Substitutions in a minibinder against a PIN family toxin

The target was a putative bacterial toxin-antitoxin system toxin component of the PIN family.

Target sequence: MRLVFDTNVLVSVLLTPGGTSDRALRAAVAVGATFLYDARMLAEYRAVLSRPKFRAAITPPMIDQLVSGLIASGEKIAAPAAELGLPDPDDTPFLEVALTGRADALVTGNARHFHPSHGITVVSPSGLLKVIGAHRA

Starting minibinder: NRKKRAAEFLGPIFQITGDPTPEEARQYVELALESGSEKLRDQAKRVVAKMPGEDWDEVKALFDQ

Predicted complex (target, then binder):
């Protein structure tokens, strides 16, 4: 299972322990998912997770452990730039990596941000849990 | 080794976002044991040993196999 995680899902993992995003990440790791990324995605993960509004809950060691784990369980993708027509151009790298890396899903709480998805399956964290649960059944 | 990588990532996740449920702990212990890594086995033992209560006895017993 090849997955791209949206930054806001990682924010939810760290801000809401035991929540749906945390459970989805744990389930994905437990089934041996490959996390797809590139340098732009990793830079955004660190920048967003380091924002002052999160400092009471998210420490630098937590960010380092999470990002290092994604890299170690992941695959770096060399995705060409594309004109994907997304509402926020800052989301474009995530879909470029998903397309080139042949992601099985892009995981986000904000599916509208990835419309049009250009054929990539876009699921919520709860949707990912259902997909993983169905494979175990 | 995907099982080794999975166990290596789950351990830190539990430290950042909290202890596993019994079901999550069983998956984690099985991955650690199946990885063949003594380091990961010992880490999994320490994670499970911190968990109070009889509900965890079945998970702890996996180390006796």
């Amino acid at each position: 299972m090849r997955l791209v995680f949206d930054t806001n899902v990682l924010v939810s993992v760290l801000l809401t322990p035991g929540g749906t995003s945390d459970r989805a990440l744990r389930a994905a790791v437990a089934v041996g998912a490959t996390f797809l990324y590139d340098a732009r995605m990793l830079a955004e993960y660190r920048a967003v997770l380091s924002r002052p509004k999160f400092r009471a809950a998210i420490t630098p060691p937590m960010i380092d452990q999470l990002v290092s784990g994604l890299i170690a369980s992941g695959e770096k993708i060399a995705a060409p730039a594309a004109e994907l027509g997304l509402p926020d151009p800052d989301d474009t790298p995530f879909l470029e990596v998903a397309l080139t890396g042949r992601a099985d899903a892009l995981v986000t709480g904000n599916a509208r941000h990835f419309h049009p998805s250009h054929g990539i399956t876009v699921v919520s964290p709860s949707g990912l849990l259902k997909v993983i649960g169905a494979h175990r059944a | 080794n995907r099982k080794k990588r999975a166990a290596e990532f789950l351990g830190p996740i539990f430290q950042i976002t909290g202890d596993p449920t019994p079901e999550e702990a069983r998956q984690y212990v099985e991955l650690a044991l199946e990885s063949g890594s003594e380091k990961l086995r010992d880490q999994a033992k320490r994670v499970v040993a911190k968990m109070p209560g009889e509900d965890w006895d079945e998970v702890k017993a996996l180390f006796d196999q």

Every structure and binding outcome here was computed by a model, and none was measured.

1. The starting design served as the first baseline, and it received R5Q/I16W in helix 1. Binder R5 had grazed target A72 and S73, while I16 had rested against target M62 and Q65. This variant was predicted to perform far worse than the baseline and was dropped. Q5 hydrogen-bonded to the A72 backbone, and W16 added target L14 and L66 and a hydrogen bond to Q65. These extra contacts did not explain the loss.

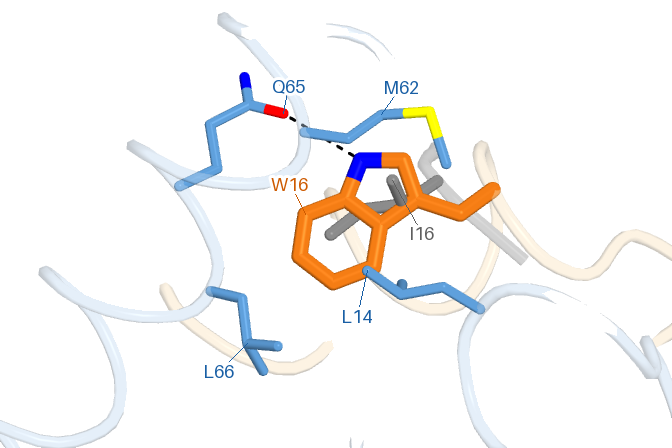
I16W beside target L14, M62, Q65 and L66, with the old side chain in gray, the new one in orange and target residues in blue. In every panel, a dashed line is a polar contact in that particular model; a bond that most other predictions lack is treated as absent in the text.

2. Next came F9Y/L10E/E24Y. Binder F9 had sat among target V29, F35, L66, G69 and L10's neighbouring surface at L70; L10 had touched target R26, V29 and A30; and E24 had formed a salt bridge with R26. The modelled complex was far less stable, with no reliable placement of the binder. A hydroxyl and a charge on largely nonpolar surface, or the removal of R26's acidic partner, could have been responsible.

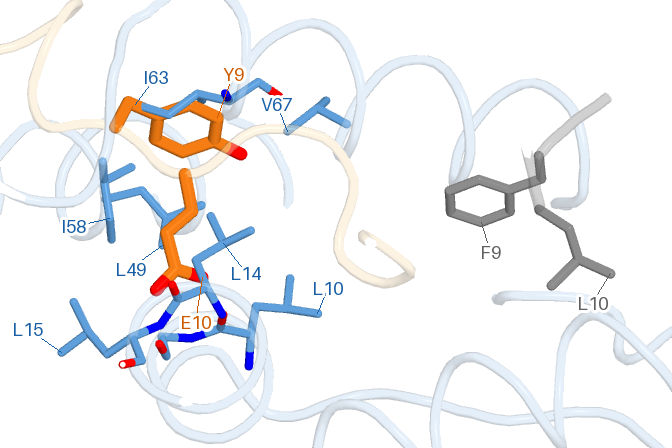
F9Y and L10E laid onto the earlier design's pose, with target residues including V11, L14, L15 and I63.

3. In R2F/F9L/G18E, the nonpolar contact at F9 changed along with R2, which had hydrogen-bonded to the target's G32 backbone, and loop residue G18, whose backbone had bonded to target R26. The target was expected to be bound far more weakly than by the baseline. No dependable structure emerged. Leucine may have underfilled the space F9 occupied, and the loop may have needed glycine's flexibility, but neither was tested alone.

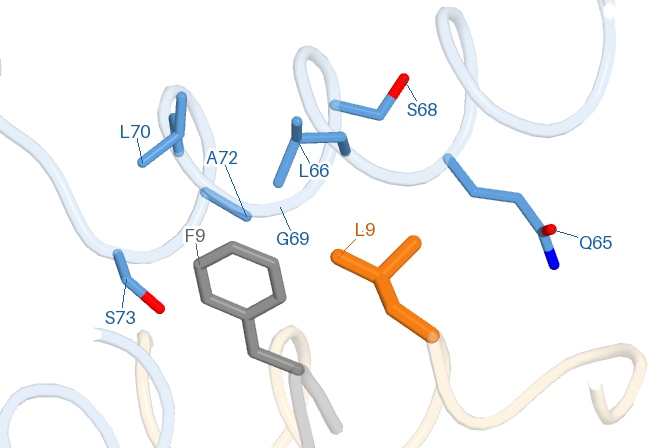
F9L laid onto the earlier design's pose, near target Q65, L66, G69 and L70.

4. F9I/Q27F altered F9 and, in helix 2, Q27, which had only brushed target A30 and R136. The pair hurt predicted binding severely and left the binder's position uncertain. One possibility was that branched isoleucine could not cover the target's nonpolar patch as a flat ring did.

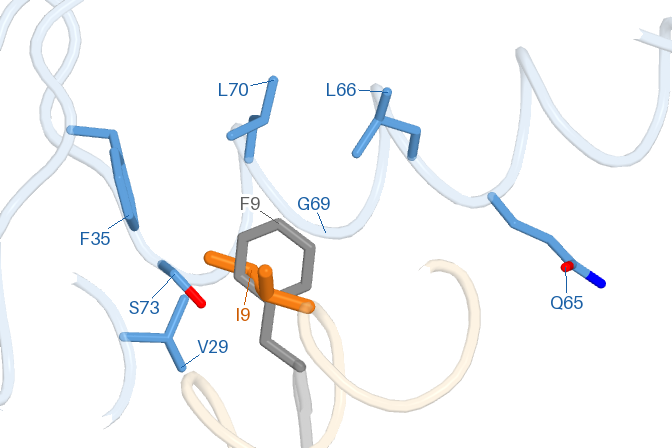
F9I with target V29, F35, L66, G69 and L70.

5. L10I/E24Q changed two binder neighbours of target R26: L10, which also met V29 and A30, and the salt-bridging E24. This form performed far worse than the baseline in the prediction, which gave no trustworthy contacts. Both substitutions looked conservative, yet one moved a branch closer to the helix backbone and the other removed a charge. Either could have mattered.

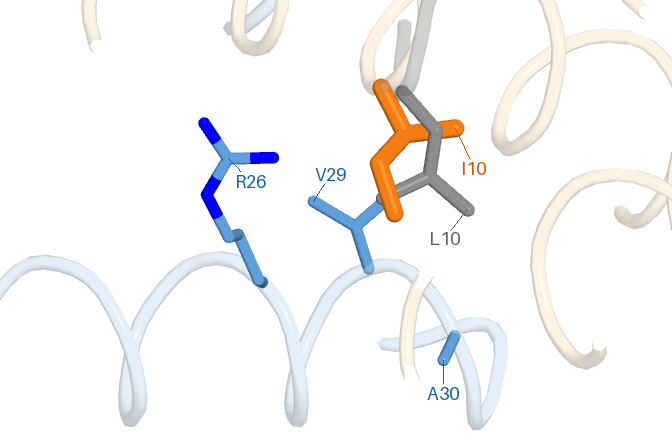
L10I with target R26, V29 and A30.

6. L10F/F14D/L31W replaced L10 and two binder residues that shared its partners, F14 against target R26 and L31 against target A30. The computed complex was much less stable, and its arrangement was unresolved. Larger rings may have crowded A30, while aspartate, despite its complementary charge, could not offer R26 an aromatic face.

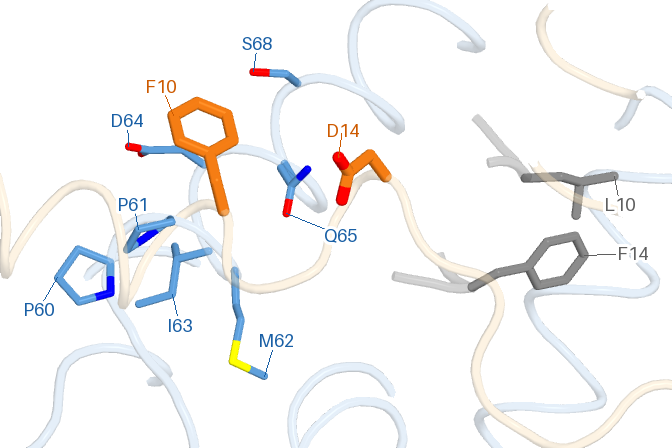
L10F and F14D laid onto the earlier design's pose, with target P60 through Q65 and S68.

7. P12Q/I16M changed two helix 1 residues that had leaned on target Q65, with I16 also touching M62. The target was predicted to be bound better, and this variant became the baseline. Q12 only skimmed target Q65 and G69, while M16 kept isoleucine's partners and added L14 and L66. Flexible methionine may have fitted that nonpolar surface well, and removing proline may have steadied the helix. The credit could not be divided.

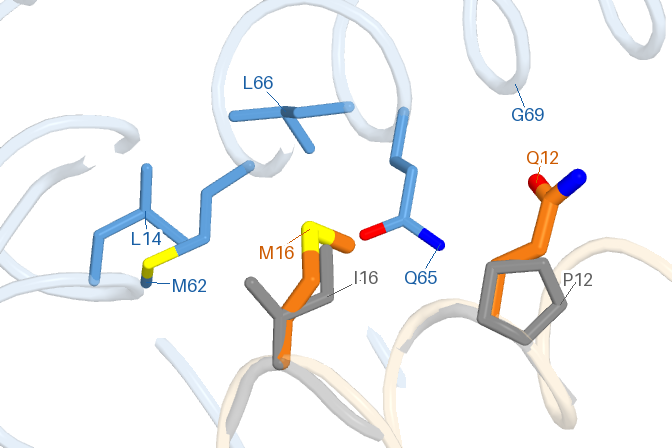
I16M and P12Q with target L14, M62, Q65, L66 and G69.

8. On that baseline came R5W/M16Q/L31V. Binder R5 had lightly touched target A72 and S73, M16 had met L14, M62, Q65 and L66, and L31 had met A30. The substitutions greatly hurt predicted binding, and no credible pose remained. Glutamine's polar amide may have suited the target's leucines poorly, although the bulk at position 5 or shorter reach at 31 could also have contributed.

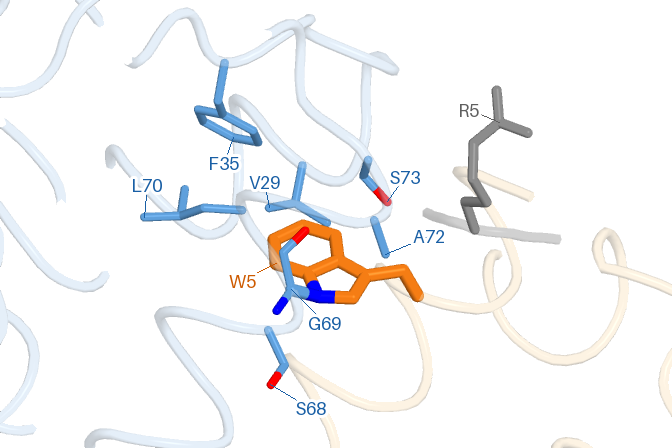
R5W with target residues including G69, A72 and S73.

9. Q15N/E23R/E24D changed Q15, which had hydrogen-bonded to target Q65, E23, which had lain against target R136, and E24, the partner of R26. This form was predicted to perform worse than the baseline. D24 kept the salt bridge but lost the packing against R26, N15 hardly reached Q65, and R23 made no lasting contact. Shorter side chains probably cost reach, and R23 may have been repelled by R136.

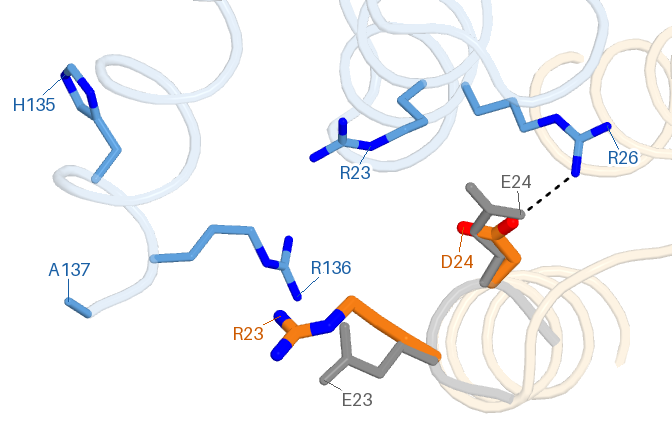
E24D and E23R with target R23, R26 and R136.

10. L10I/P20N changed L10, beside target R26, V29 and A30, and loop residue P20, which had just grazed R26. The modelled complex was far less stable, without a well-defined binding mode. L10I had now appeared in two large losses, suggesting that leucine's shape mattered, though it had a companion substitution each time.

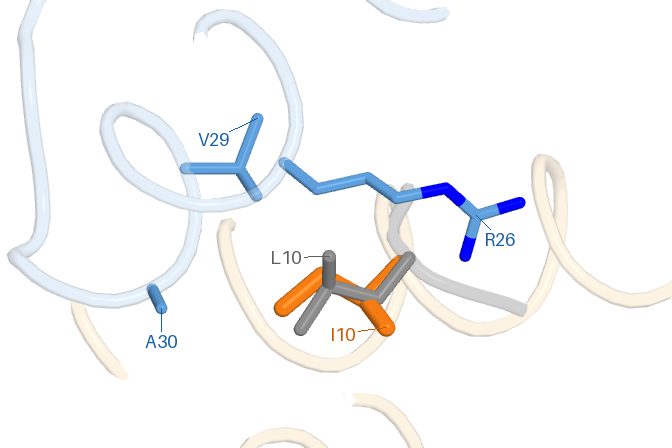
L10I beside target R26, V29 and A30.

11. F9S/D19N/E24D altered the ring on the target's nonpolar patch and two partners of target R26, D19 through its backbone and E24 through its side chain. The target was expected to be bound far worse than by the baseline, and the new contacts could not be trusted. Small, polar serine was the likeliest cause, since D24 had still allowed a salt bridge in variant 9.

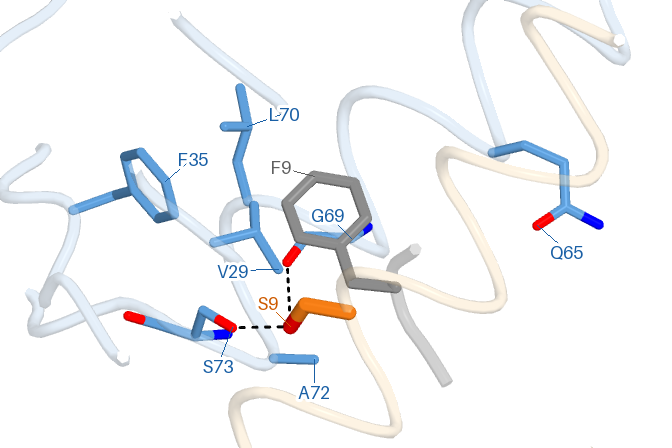
F9S with target V29, F35, G69 and L70.

12. Then came T17I/E23M/L31I. Binder T17 had nestled against target V13, L14, P17 and D22 and hydrogen-bonded to D22 and R26, while E23 had touched R136 and L31 had touched A30. The combination hurt computed binding. I17 retained only L14 and P17, M23 had no stable contact, and M16 lost Q65, although I31 still met A30. Losing threonine's hydroxyl and the hydrogen bonds at that position seemed the most direct explanation.

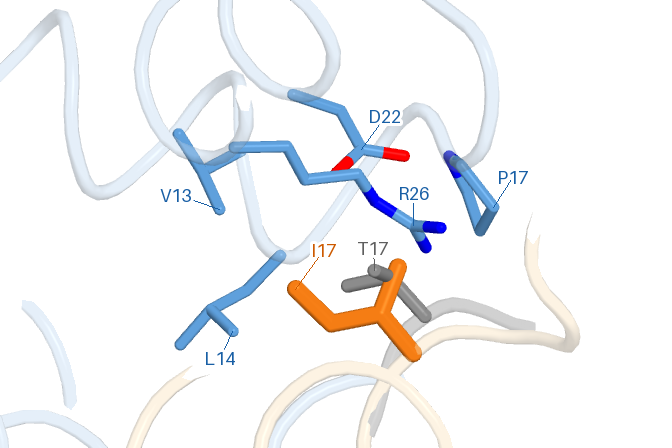
T17I with target V13, L14, P17, D22 and R26.

13. L10Y/M16I/L31Y replaced both leucines beside target A30 and reverted M16, whose partners included target L14. Predicted performance fell far below the baseline. The tyrosines kept the leucines' contacts and hydrogen-bonded to the target backbone, Y10 at R26 and Y31 at A30, and F9 gained target L25. However, both I16 and T17 lost L14. The new bonds apparently did not compensate for that loss or for the added bulk.

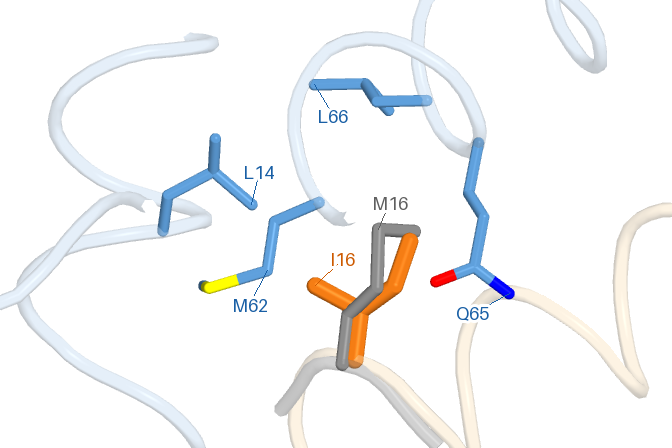
M16I with target L14, M62, Q65 and L66.

14. F9L/F14L/Q27Y changed F9 on the nonpolar patch, F14 against target R26, and Q27, which in this baseline rested on target A30. The predicted complex was much less stable, and the binder could not be placed with confidence. Exchanging two broad rings for leucines plausibly removed too much contact surface, though the tyrosine's part remained unknown.

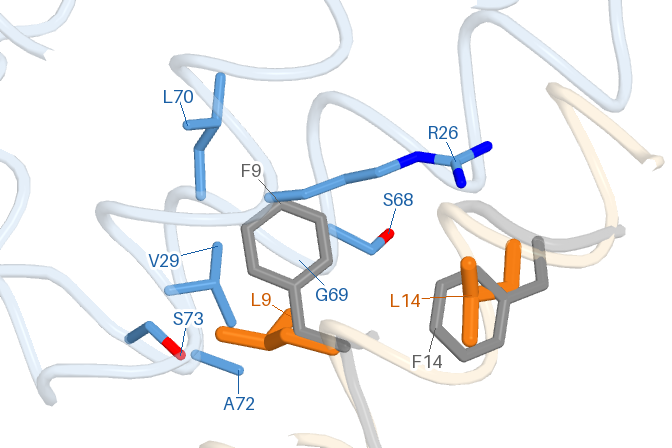
F9L and F14L laid onto the earlier design's pose, with target R26, V29, G69 and L70.

15. R2L/P20Q changed R2, which had hydrogen-bonded to target T34 and the G32 backbone, and P20, at the edge of R26. The target was predicted to be bound far more weakly. L2 made no persistent contact, and Q20 only brushed target R23 and R26. Binder D19 and E24 gained interactions with R23, but L10 lost A30, and T17 lost V13 and its backbone bond to R26. Releasing the helix's start or altering the loop may have shifted the binder.

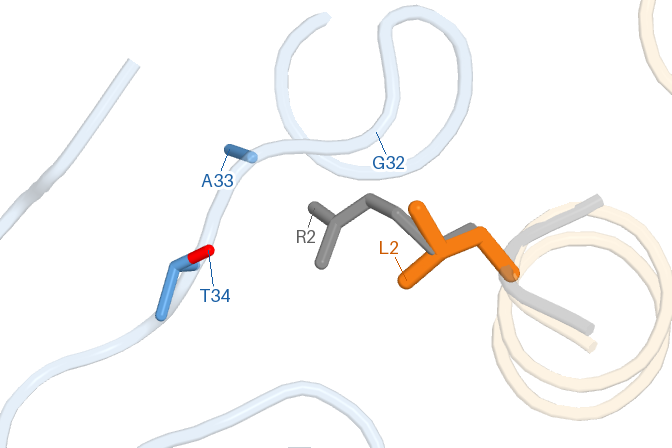
R2L with target G32, A33 and T34.

16. F9L/Q15L/D19Q changed the F9 ring along with Q15 and D19, which had hydrogen-bonded to target Q65 and R26, respectively. It hurt modelled binding badly. L9 touched target V29 and G69 but no longer F35, L66 or L70. L15 lost Q65 and M16 lost L14, while Q19 preserved the backbone bond. The shrunken footprint supported the idea that leucine was too small for position 9.

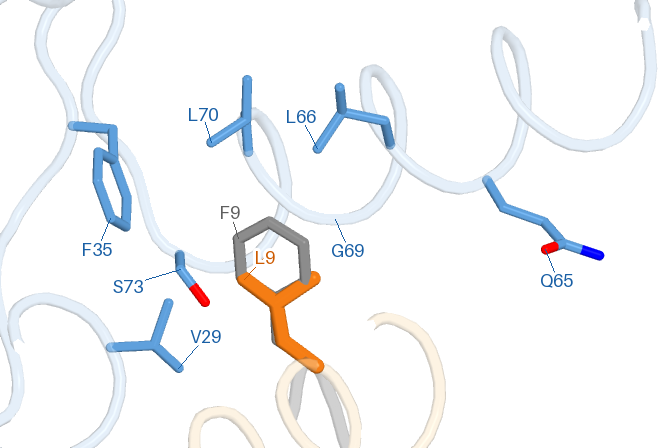
F9L with target V29, F35, L66, G69 and L70.

17. L33I/Q43E/M51F changed residues in helix 2, helix 3 and a loop, none of which had consistently touched the target. This form was predicted to perform better and became the baseline, carrying P12Q/I16M with it. The new residues made no sustained contact either, so the interface did not explain the gain. An effect on the binder's own fold was possible.

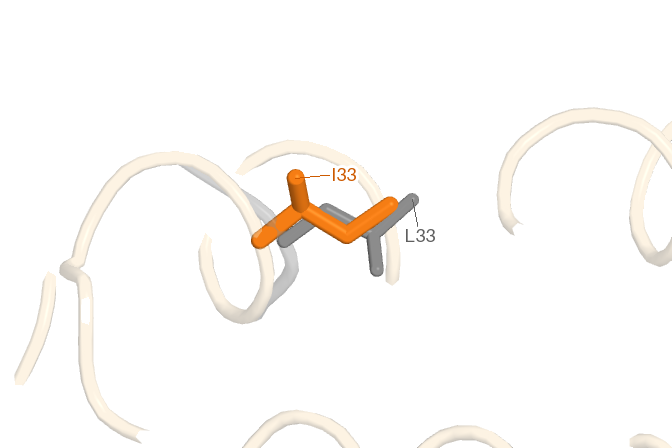
L33I, with no target residue close enough to be drawn.

18. R2S/F9A changed R2, bonded to the target's G32 backbone, and F9, still among target V29, F35, L66, G69 and L70. The computed complex was far less stable than the new baseline, with no reliable geometry. Alanine probably left the nonpolar patch uncovered, and serine may have been too short to reach G32.

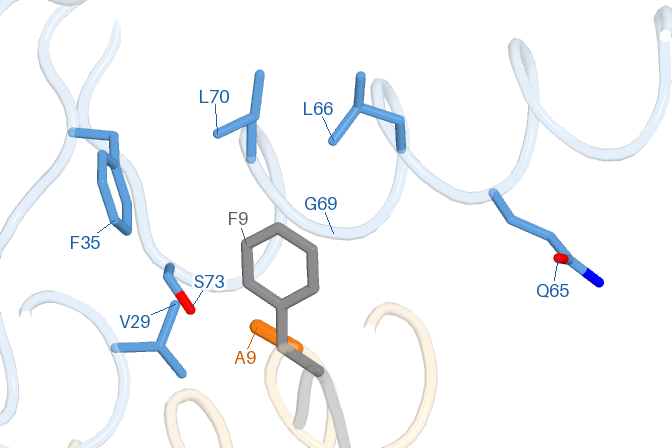
F9A with target V29, F35, L66, G69 and L70.

19. In Q12A/M16L/Q27R, binder Q12 had skimmed target Q65, M16 had met L14, M62, Q65 and L66, and Q27 had touched A30. The target was expected to be bound about as well as by the baseline, which was kept. L16 retained all of methionine's partners, suggesting that leucine could serve here. A12 settled against Q65, and binder Q15 gained a hydrogen bond to it. R27 bonded to the A30 backbone but lay near target R136, where repulsion may have offset any benefit.

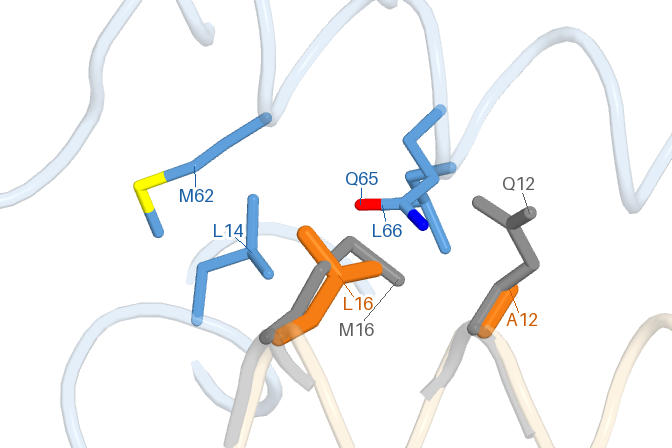
M16L and Q12A with target L14, M62, Q65 and L66.

The best design overall was variant 17, which carried P12Q/I16M/L33I/Q43E/M51F. It was predicted to bind better than the starting design, with a confidently modelled interface.

Final sequence: NRKKRAAEFLGQIFQMTGDPTPEEARQYVELAIESGSEKLRDEAKRVVAKFPGEDWDEVKALFDQ

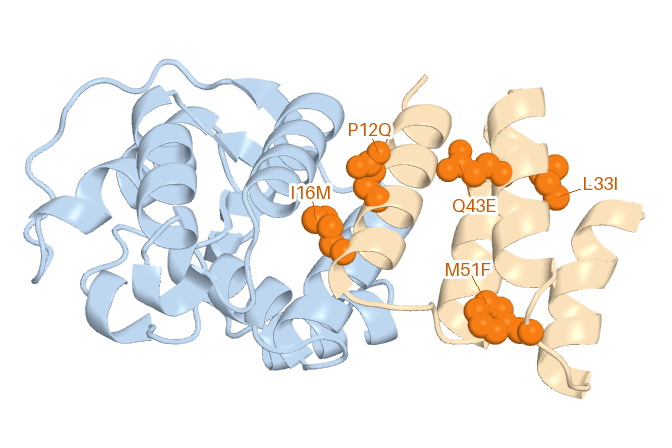
The final complex, with the target in pale blue, the binder in pale orange and side chains that differed from the start as orange spheres.

The predictions favored a binder whose first helix covered the target's nonpolar surface. They favored phenylalanine at position 9, against target V29, F35, L66, G69 and L70, and leucine at 10, against R26, V29 and A30. Every variant that replaced either fared far worse, though always alongside other substitutions. At 16, methionine, or apparently leucine, suited the surface around target L14, M62 and L66. Binder I13 and F14 added packing around target R26, as Q27 and L31 did at A30.

The favored polar contacts centred on target R26, which was held by the binder's T17, the backbone of G18 and D19, and glutamate at 24. T17 also bonded to target D22, and arginine at position 2 tied the helix to the G32 backbone. The predictions argued against shrinking F9, placing polar groups or larger rings at 9, 10 or 16, and giving up R2, T17 or E24. They favored preserving that fit over simply adding hydrogen bonds, with room for improvement away from the interface.